# Mutations in a minibinder against Aspergillus ATG12

Target, the ubiquitin-like protein ATG12: MDSPSPQGPSAQNSPKPDQAKLAHRPANLTVRFQPLPSAPILKNRVFKISASQKFETVVKFLRKKLDCKESDSVFCYVNSVFAPGLDEGVGGLWRCFKTDEQLIVAYSMTPAFG

Starting binder, 77 residues: PSFSAAELREHIAFLEEIEREEPERAGMARRIREALEEAIRTGDLSKAIREVDKELEKNDSDIDFFALLLALKRIAQ

Here is the predicted structure of the unmutated complex.
Amino acid sequence: MDSPSPQGPSAQNSPKPDQAKLAHRPANLTVRFQPLPSAPILKNRVFKISASQKFETVVKFLRKKLDCKESDSVFCYVNSVFAPGLDEGVGGLWRCFKTDEQLIVAYSMTPAFG
Amino acid sequence: PSFSAAELREHIAFLEEIEREEPERAGMARRIREALEEAIRTGDLSKAIREVDKELEKNDSDIDFFALLLALKRIAQ
Repeated sequence: MDSPSPQGPSAQNSPKPDQAKLAHRPANLTVRFQPLPSAPILKNRVFKISASQKFETVVKFLRKKLDCKESDSVFCYVNSVFAPGLDEGVGGLWRCFKTDEQLIVAYSMTPAFG
Repeated sequence: PSFSAAELREHIAFLEEIEREEPERAGMARRIREALEEAIRTGDLSKAIREVDKELEKNDSDIDFFALLLALKRIAQ
């Protein structure tokens, strides 16, 4: 049983051509960091980020919050087991893998999958 | 200081989008954008870096401005 498609009262909506082509508009997306079993725990795990950022930015932020030195390794995964490339767009990752409107980023200091 | 005005203009364009789309962050974005425009004229990023650092002390849950701070520090070095 499928939910009905809401076609009715988008009364104030004119789709912008720019939005239809790209996910570059600055929309605050939600990222939630989830420690894997042996990873350090963050006091605050939920953060805002624009869809136009690359995944590298998420990784750099996490490293700073974990107080990592340059020699420390941090491994990040979305959708349980997928390790995104650093040049992947956060907007695309969120659209493909969001859960409850959040991009869940699992992390570990050692490789966890694959 | 040797830094790329083109990279700063990318950050300025991002901040202009925040100013248009996000009323809650628009004042913060405007202050930082103005500091970046000044840095292009003067060749000195110190003021812009201080402005971003102050905003992050008030709101440390915002990855966009954290990323901006890291980028500006790298550009300034």

The site on the target combines a strand, spanning V46 to S50, with a helix carrying T57, K60, F61, K64 and K65. In the starting design, binder I63 rests against target F47, I49 and F61, while binder D64 hydrogen-bonds to target S50 and Q53. Binder F66 lies along the target helix, and the binder's first helix and following loop approach target P26 and N28.

All structures and outcomes described here are computed rather than measured. Each variant is built on and compared with the baseline, the best design up to that point. Mutations always refer to the binder.

## I18L/E21P/E22A

I18 and E21, in helix 1, only graze target P26, while loop residue E22 hydrogen-bonds to target N28. I18L/E21P/E22A scores about level with the baseline and is not kept. The binder shifts, and none of the new residues holds a steady contact, suggesting that the original contacts contribute little.

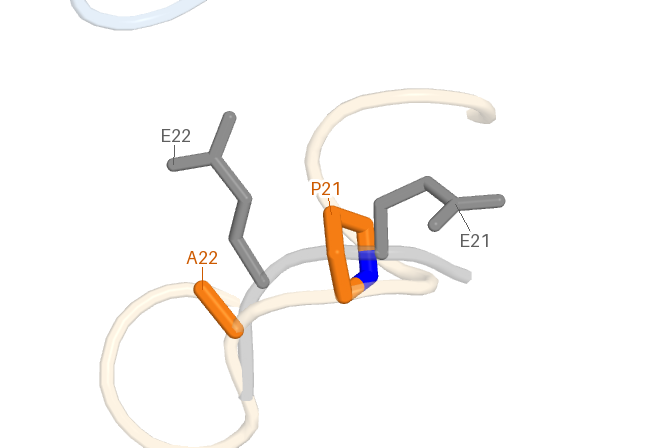
E21P/E22A, with the old binder laid onto the new pose, old side chains gray and new ones orange; target residues, blue in close-ups, are too distant to appear here. In every panel, a dashed line is a polar contact in that particular model; the description keeps to bonds found in a majority of the models.

## S61D

S61, in the loop before helix 4, touches target F47 and shares a backbone hydrogen bond with target K48. S61D is superior by the score and becomes the baseline. The aspartate stays against F47, hydrogen-bonds to target N44 and forms a salt bridge with target K65. These gains on a lysine-rich surface probably outweigh the loss of the backbone bonds from binder positions 61 and 63 to K48.

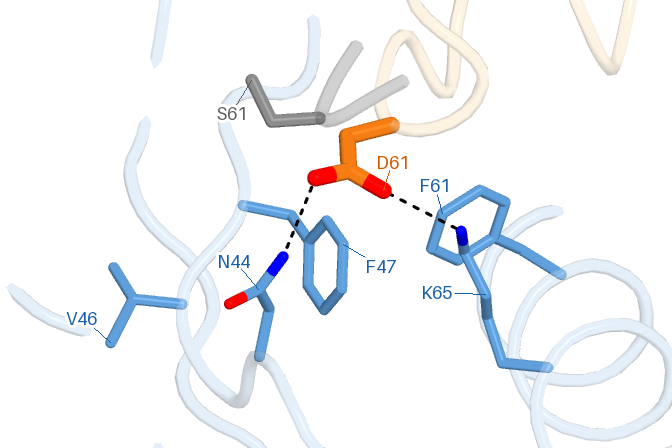
S61D with target N44, F47 and K65.

## I63M/A67R

In helix 4, I63 contacts target F47, I49 and F61, and A67 just reaches target Q53 and T57. I63M/A67R scores below the baseline. Methionine touches more of the target, including V31, F33 and V58, and arginine hydrogen-bonds to Q53. However, binder D61 loses target N44 and K65, and binder E22 loses target N28, which may cost more than the added packing returns.

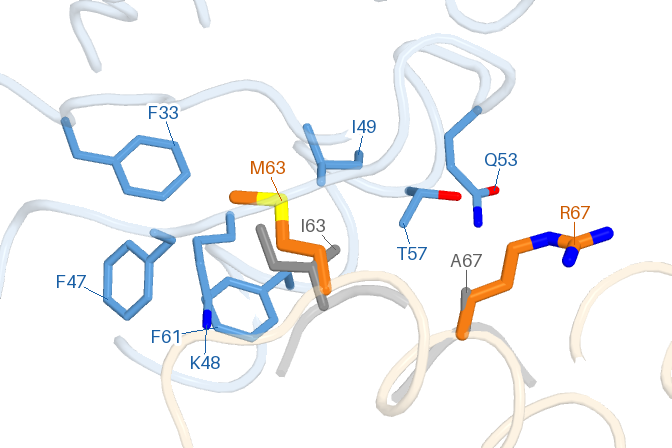
I63M/A67R among target F33, F47, I49, Q53, T57 and F61.

## R25K/F66M

Binder R25, in helix 2, hydrogen-bonds to target N28, and F66, in helix 4, lies against target K60, F61 and K64. R25K/F66M is inferior by the score. In a shifted pose, methionine misses K60 and the new lysine approaches the target's own R25. Both reduced packing and charge repulsion could contribute.

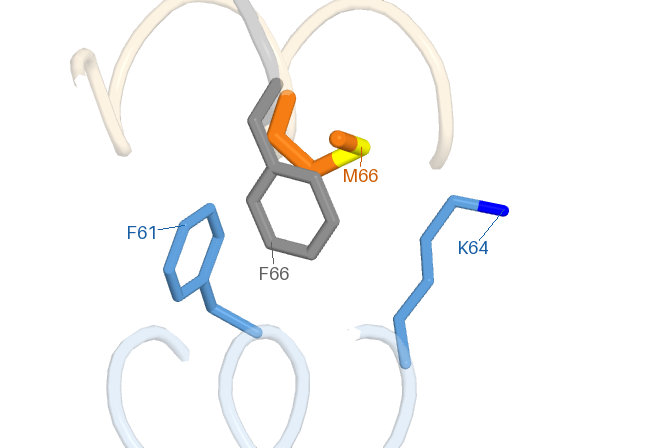
F66M beside target F61 and K64, with the old binder laid onto the new pose.

## A67H

A67H enlarges an alanine that brushes target Q53 and T57. The score is essentially unchanged, and the baseline stands. Histidine settles on T57 as the binder moves, and binder E17 gains a hydrogen bond to target S52. Binder D60 and D61 lose their salt bridges to target K65, so gains and losses may cancel.

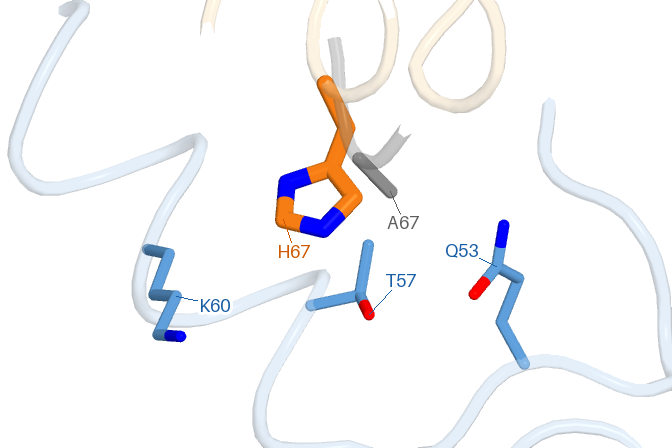
A67H with target Q53, T57 and K60.

## E17D/F66L

E17, in helix 1, touches target P26, while F66 covers target K60, F61 and K64. E17D/F66L scores far below the baseline. The pose changes, aspartate finds no lasting partner, and leucine retains only F61. An aromatic ring probably spans the lysines' hydrocarbon stems better than leucine does, although E17D may share responsibility.

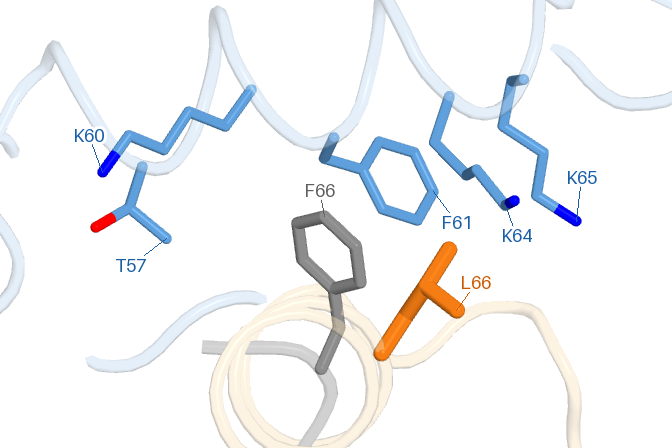
F66L facing target K60, F61, K64 and K65.

## I18V/D61E

I18 has no stable target contact, whereas D61 engages target N44, F47 and K65. By the score, I18V/D61E is inferior. Glutamate keeps only the F47 contact despite carrying the same charge. Its extra methylene may misplace the carboxylate, though an effect of valine within the binder cannot be excluded.

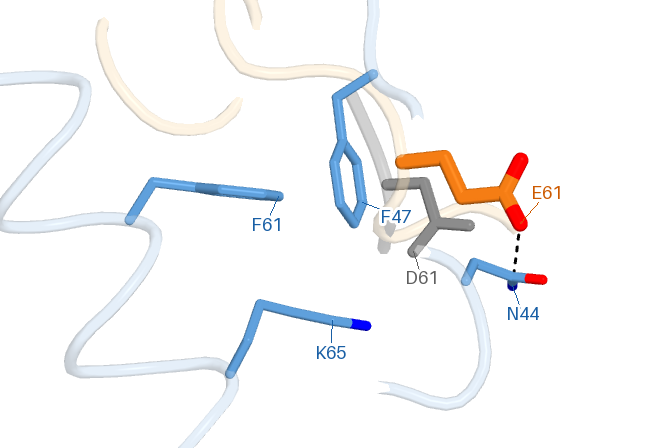
D61E near target N44, F47 and K65.

## F14V/E17L/D64Y

In helix 1, F14 touches target P26 and S50, and E17 also meets P26. D64, in helix 4, sits against target I49 and hydrogen-bonds to target Q53 and to both the backbone and side chain of S50. F14V/E17L/D64Y is far inferior by the score, and the binder cannot be placed reliably. Tyrosine probably cannot reproduce the compact aspartate's bonds, but its effect is not separable from the others.

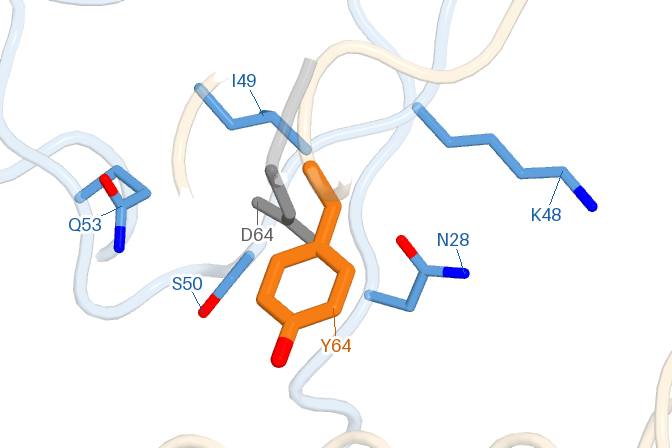
D64Y with target I49, S50 and Q53.

## E17Y/E22A/D64Q

E17Y/E22A/D64Q replaces the residues that meet target P26, N28 and the S50 region, respectively. This variant scores far below the baseline, with no dependable pose. Since E22A is tolerated in an earlier combination, suspicion falls on the bulky tyrosine or on exchanging D64 for a longer, neutral amide.

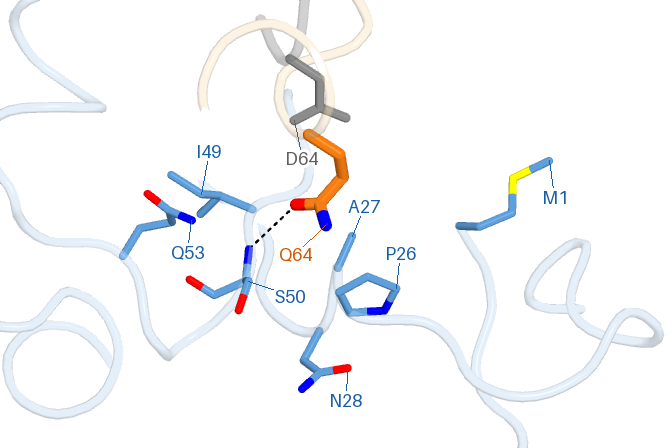
D64Q near target N28, I49, S50 and Q53.

## E17R/D60E/D61H

E17 contacts target P26, and binder loop residues D60 and D61 both form salt bridges with target K65. E17R/D60E/D61H scores below the baseline. Arginine grazes target S52, glutamate scarcely reaches K65, and histidine lies on target F47 and K48, bonding to the latter's backbone. Losing both salt bridges is a plausible cause.

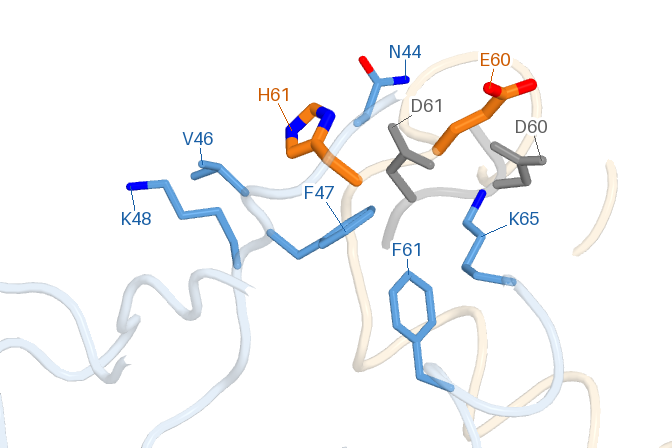
D60E/D61H with target N44, F47, K48 and K65.

## D60N

D60 holds target K65 through a salt bridge and a backbone hydrogen bond. D60N, which removes the charge at nearly constant size, is inferior by the score. Asparagine makes only glancing contacts, and binder E22 loses its bond to target N28. This single mutation suggests that the carboxylate matters in the current pose.

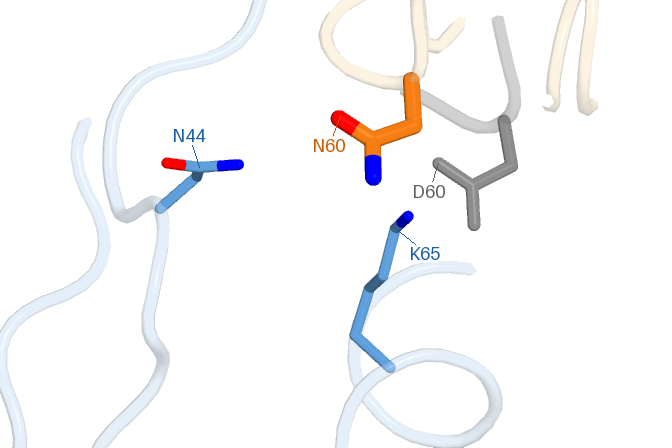
D60N beside target N44 and K65.

## E17L/D60K

E17L/D60K alters the glutamate on target P26 and reverses the charge facing target K65. The variant scores below the baseline. Both new residues merely skim the target, binder D61 loses its salt bridge, and binder D64 loses a hydrogen bond to target S50. A lysine is probably a poor partner for K65, though the leucine may also contribute.

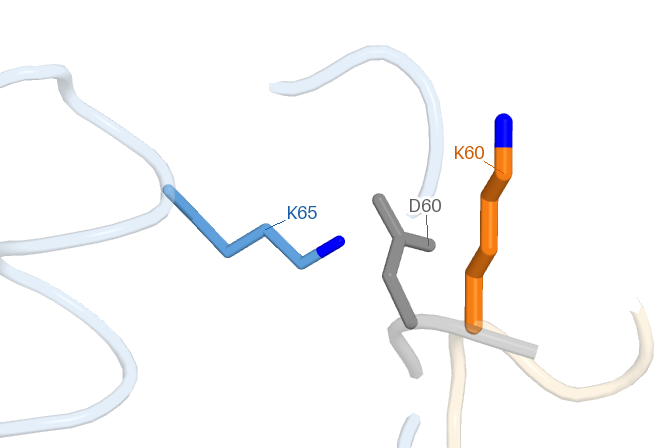
D60K with target K65.

## E22Q/A67H

E22 hydrogen-bonds to target N28, and A67 lies just within reach of target Q53 and T57. E22Q/A67H scores above the baseline and replaces it. Glutamine fits against target A27 and N28, hydrogen-bonding to the A27 backbone and to target S50, while histidine rests on T57. As with A67H alone, the pose shifts, binder E17 bonds to target S52, and the salt bridges to target K65 disappear.

Because A67H alone is neutral, the gain points to E22Q, at least alongside histidine. An amide can donate as well as accept hydrogen bonds, which may suit this polar patch.

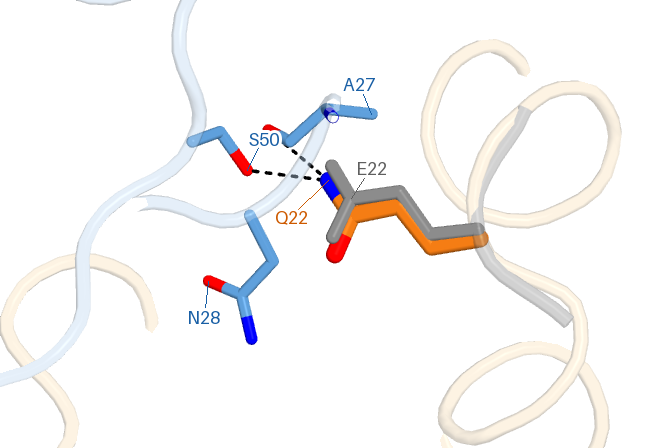
E22Q with target A27, N28 and S50, the old binder superimposed on the new pose.

## F14V/E17N/D61S

F14 now contacts target S50 and Q53, E17 bonds to target S52, and D61 forms a salt bridge with target K48. F14V/E17N/D61S is inferior by the score. Valine and asparagine lose steady contact, and serine keeps the F47 contact and K48 backbone bond on the target but not the salt bridge. Any of these losses could explain the decline.

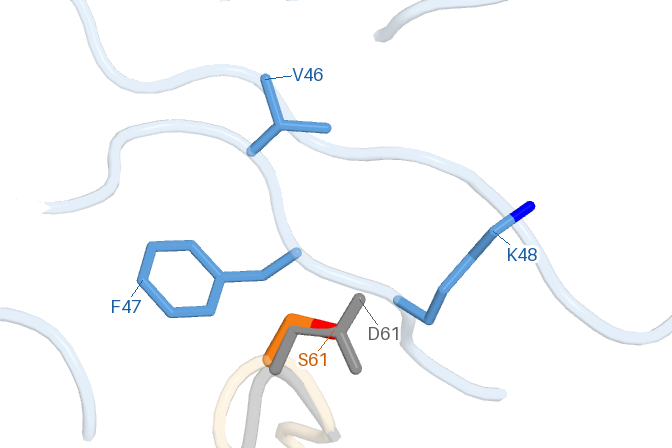
D61S along target V46, F47 and K48.

## M28A/K54R/L70Y

M28 in helix 2 and K54 in helix 3 have no persistent target contacts, while L70 in helix 4 touches target K64. M28A/K54R/L70Y is superior by the score, and all three mutations enter the baseline. Tyrosine stays on K64, the other two remain off the interface, and binder Q22 loses its bond to the target A27 backbone. The contacts do not explain the improvement.

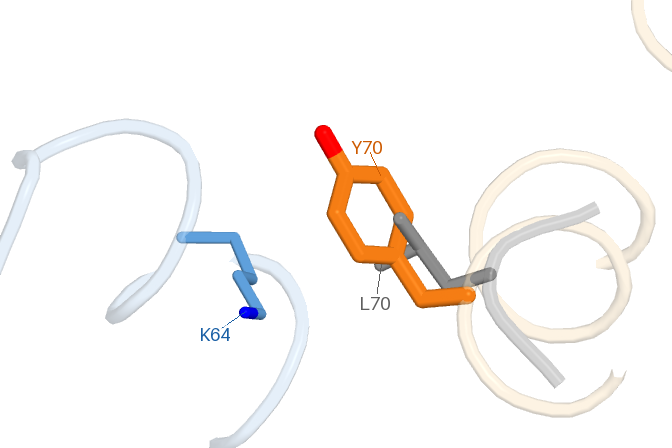
L70Y against target K64.

## F14Y/D60F

F14 lies on target S50 and Q53, while D60 now only brushes target F47. F14Y/D60F scores far below the baseline. Tyrosine nevertheless hydrogen-bonds to S50 and Q53, and phenylalanine reaches target N44, so the contacts offer no clear cause. Burying a hydroxyl or placing a large hydrophobic group in the loop may carry a cost.

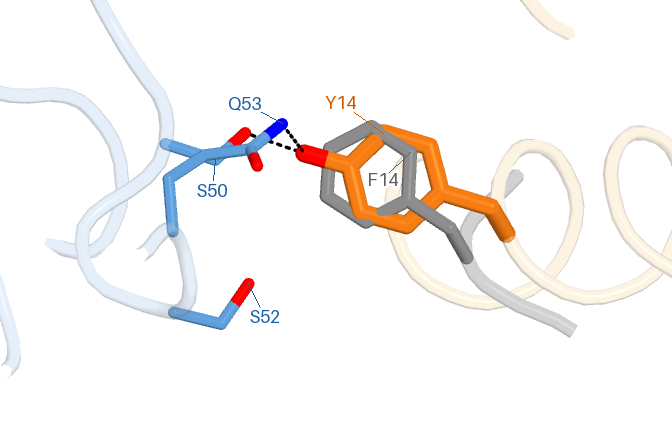
F14Y with target S50, S52 and Q53.

## R25I/D62N

Binder R25 hydrogen-bonds to target S50, and loop residue D62 lightly touches target K48. By the score, R25I/D62N is far inferior. Isoleucine makes no stable contact and asparagine remains peripheral. The binder shifts, gaining a salt bridge from its E24 to target K48 but losing the contacts of its F14 and E17. The arginine may help position that side of the binder, although the lost D62 charge could also matter.

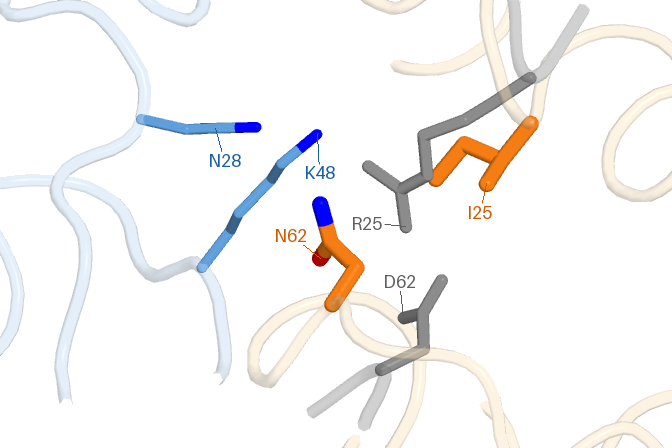
R25I/D62N near target N28 and K48, with the old binder laid onto the new pose.

## D60P

D60P puts proline in place of the loop aspartate that grazes target F47. It scores on a par with the baseline and is not adopted. Proline makes the same marginal contact. The contrast with D60N suggests that the charge matters mainly when the pose pairs it with target K65.

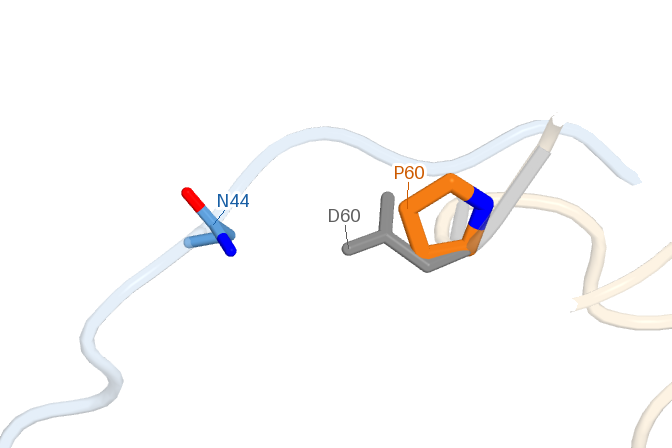
D60P beside target N44.

## D61L/H67N

D61 sits on target F47 and bonds to the target K48 backbone, while H67 contacts target T57. D61L/H67N scores far below the baseline and yields no trustworthy pose. Leucine may suit this loop poorly, as position 61 lies near target lysines, but H67N is not tested separately.

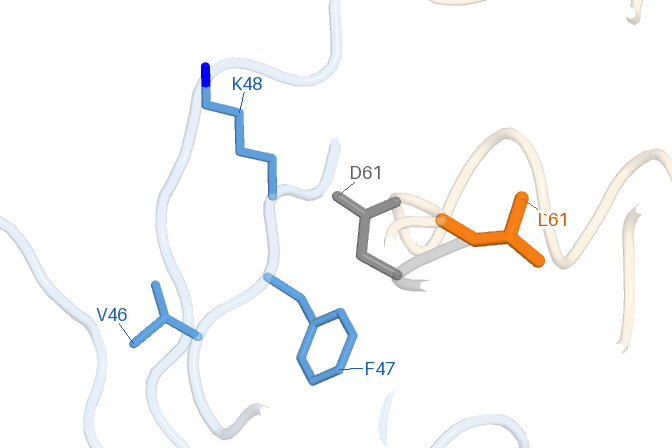
D61L with target V46, F47 and K48.

## Final design: E22Q/M28A/K54R/S61D/A67H/L70Y

The best design scores far above the starting binder, and its interface is predicted with confidence.

Final sequence: PSFSAAELREHIAFLEEIEREQPERAGAARRIREALEEAIRTGDLSKAIREVDRELEKNDDDIDFFHLLYALKRIAQ

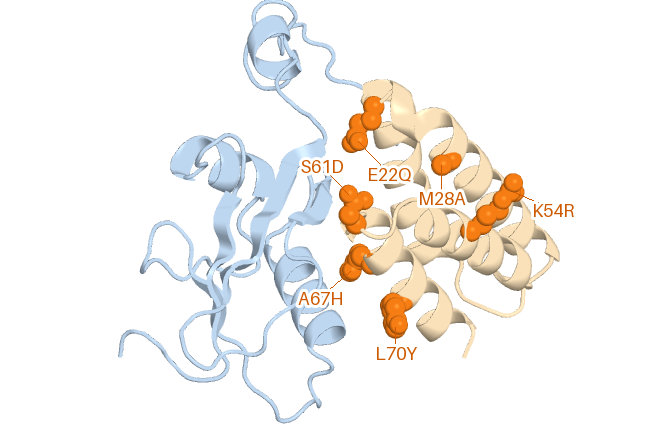
The final complex, with the target pale blue, the binder pale orange and side chains that differ from the start as orange spheres.

The predictions favor a binder that pairs its backbone with target K48 and covers the neighboring hydrophobic surface. Isoleucine at binder position 63 meets target F47, I49 and F61, while phenylalanine at 66 lies on target F61 and nearby lysines. Aspartate is favored at binder position 61, and at 64, where it bonds to target S50 and Q53. Binder H67 and Y70 follow the target helix, though neither is shown to help on its own.

Around target S50, the favored binder residues are phenylalanine at 14 for packing, with glutamate at 17, glutamine at 22 and arginine at 25 for hydrogen bonds. Binder position 60 prefers aspartate while it pairs with target K65, but tolerates proline once that pairing is gone.

The predictions argue against replacing binder D61, D64 or R25, exchanging F66 for an aliphatic residue, or putting bulky hydrophobic side chains at binder positions 60 and 61, although most of this evidence comes from combined mutations. Extra contacts alone do not ensure stronger predicted binding, particularly when they displace existing polar bonds.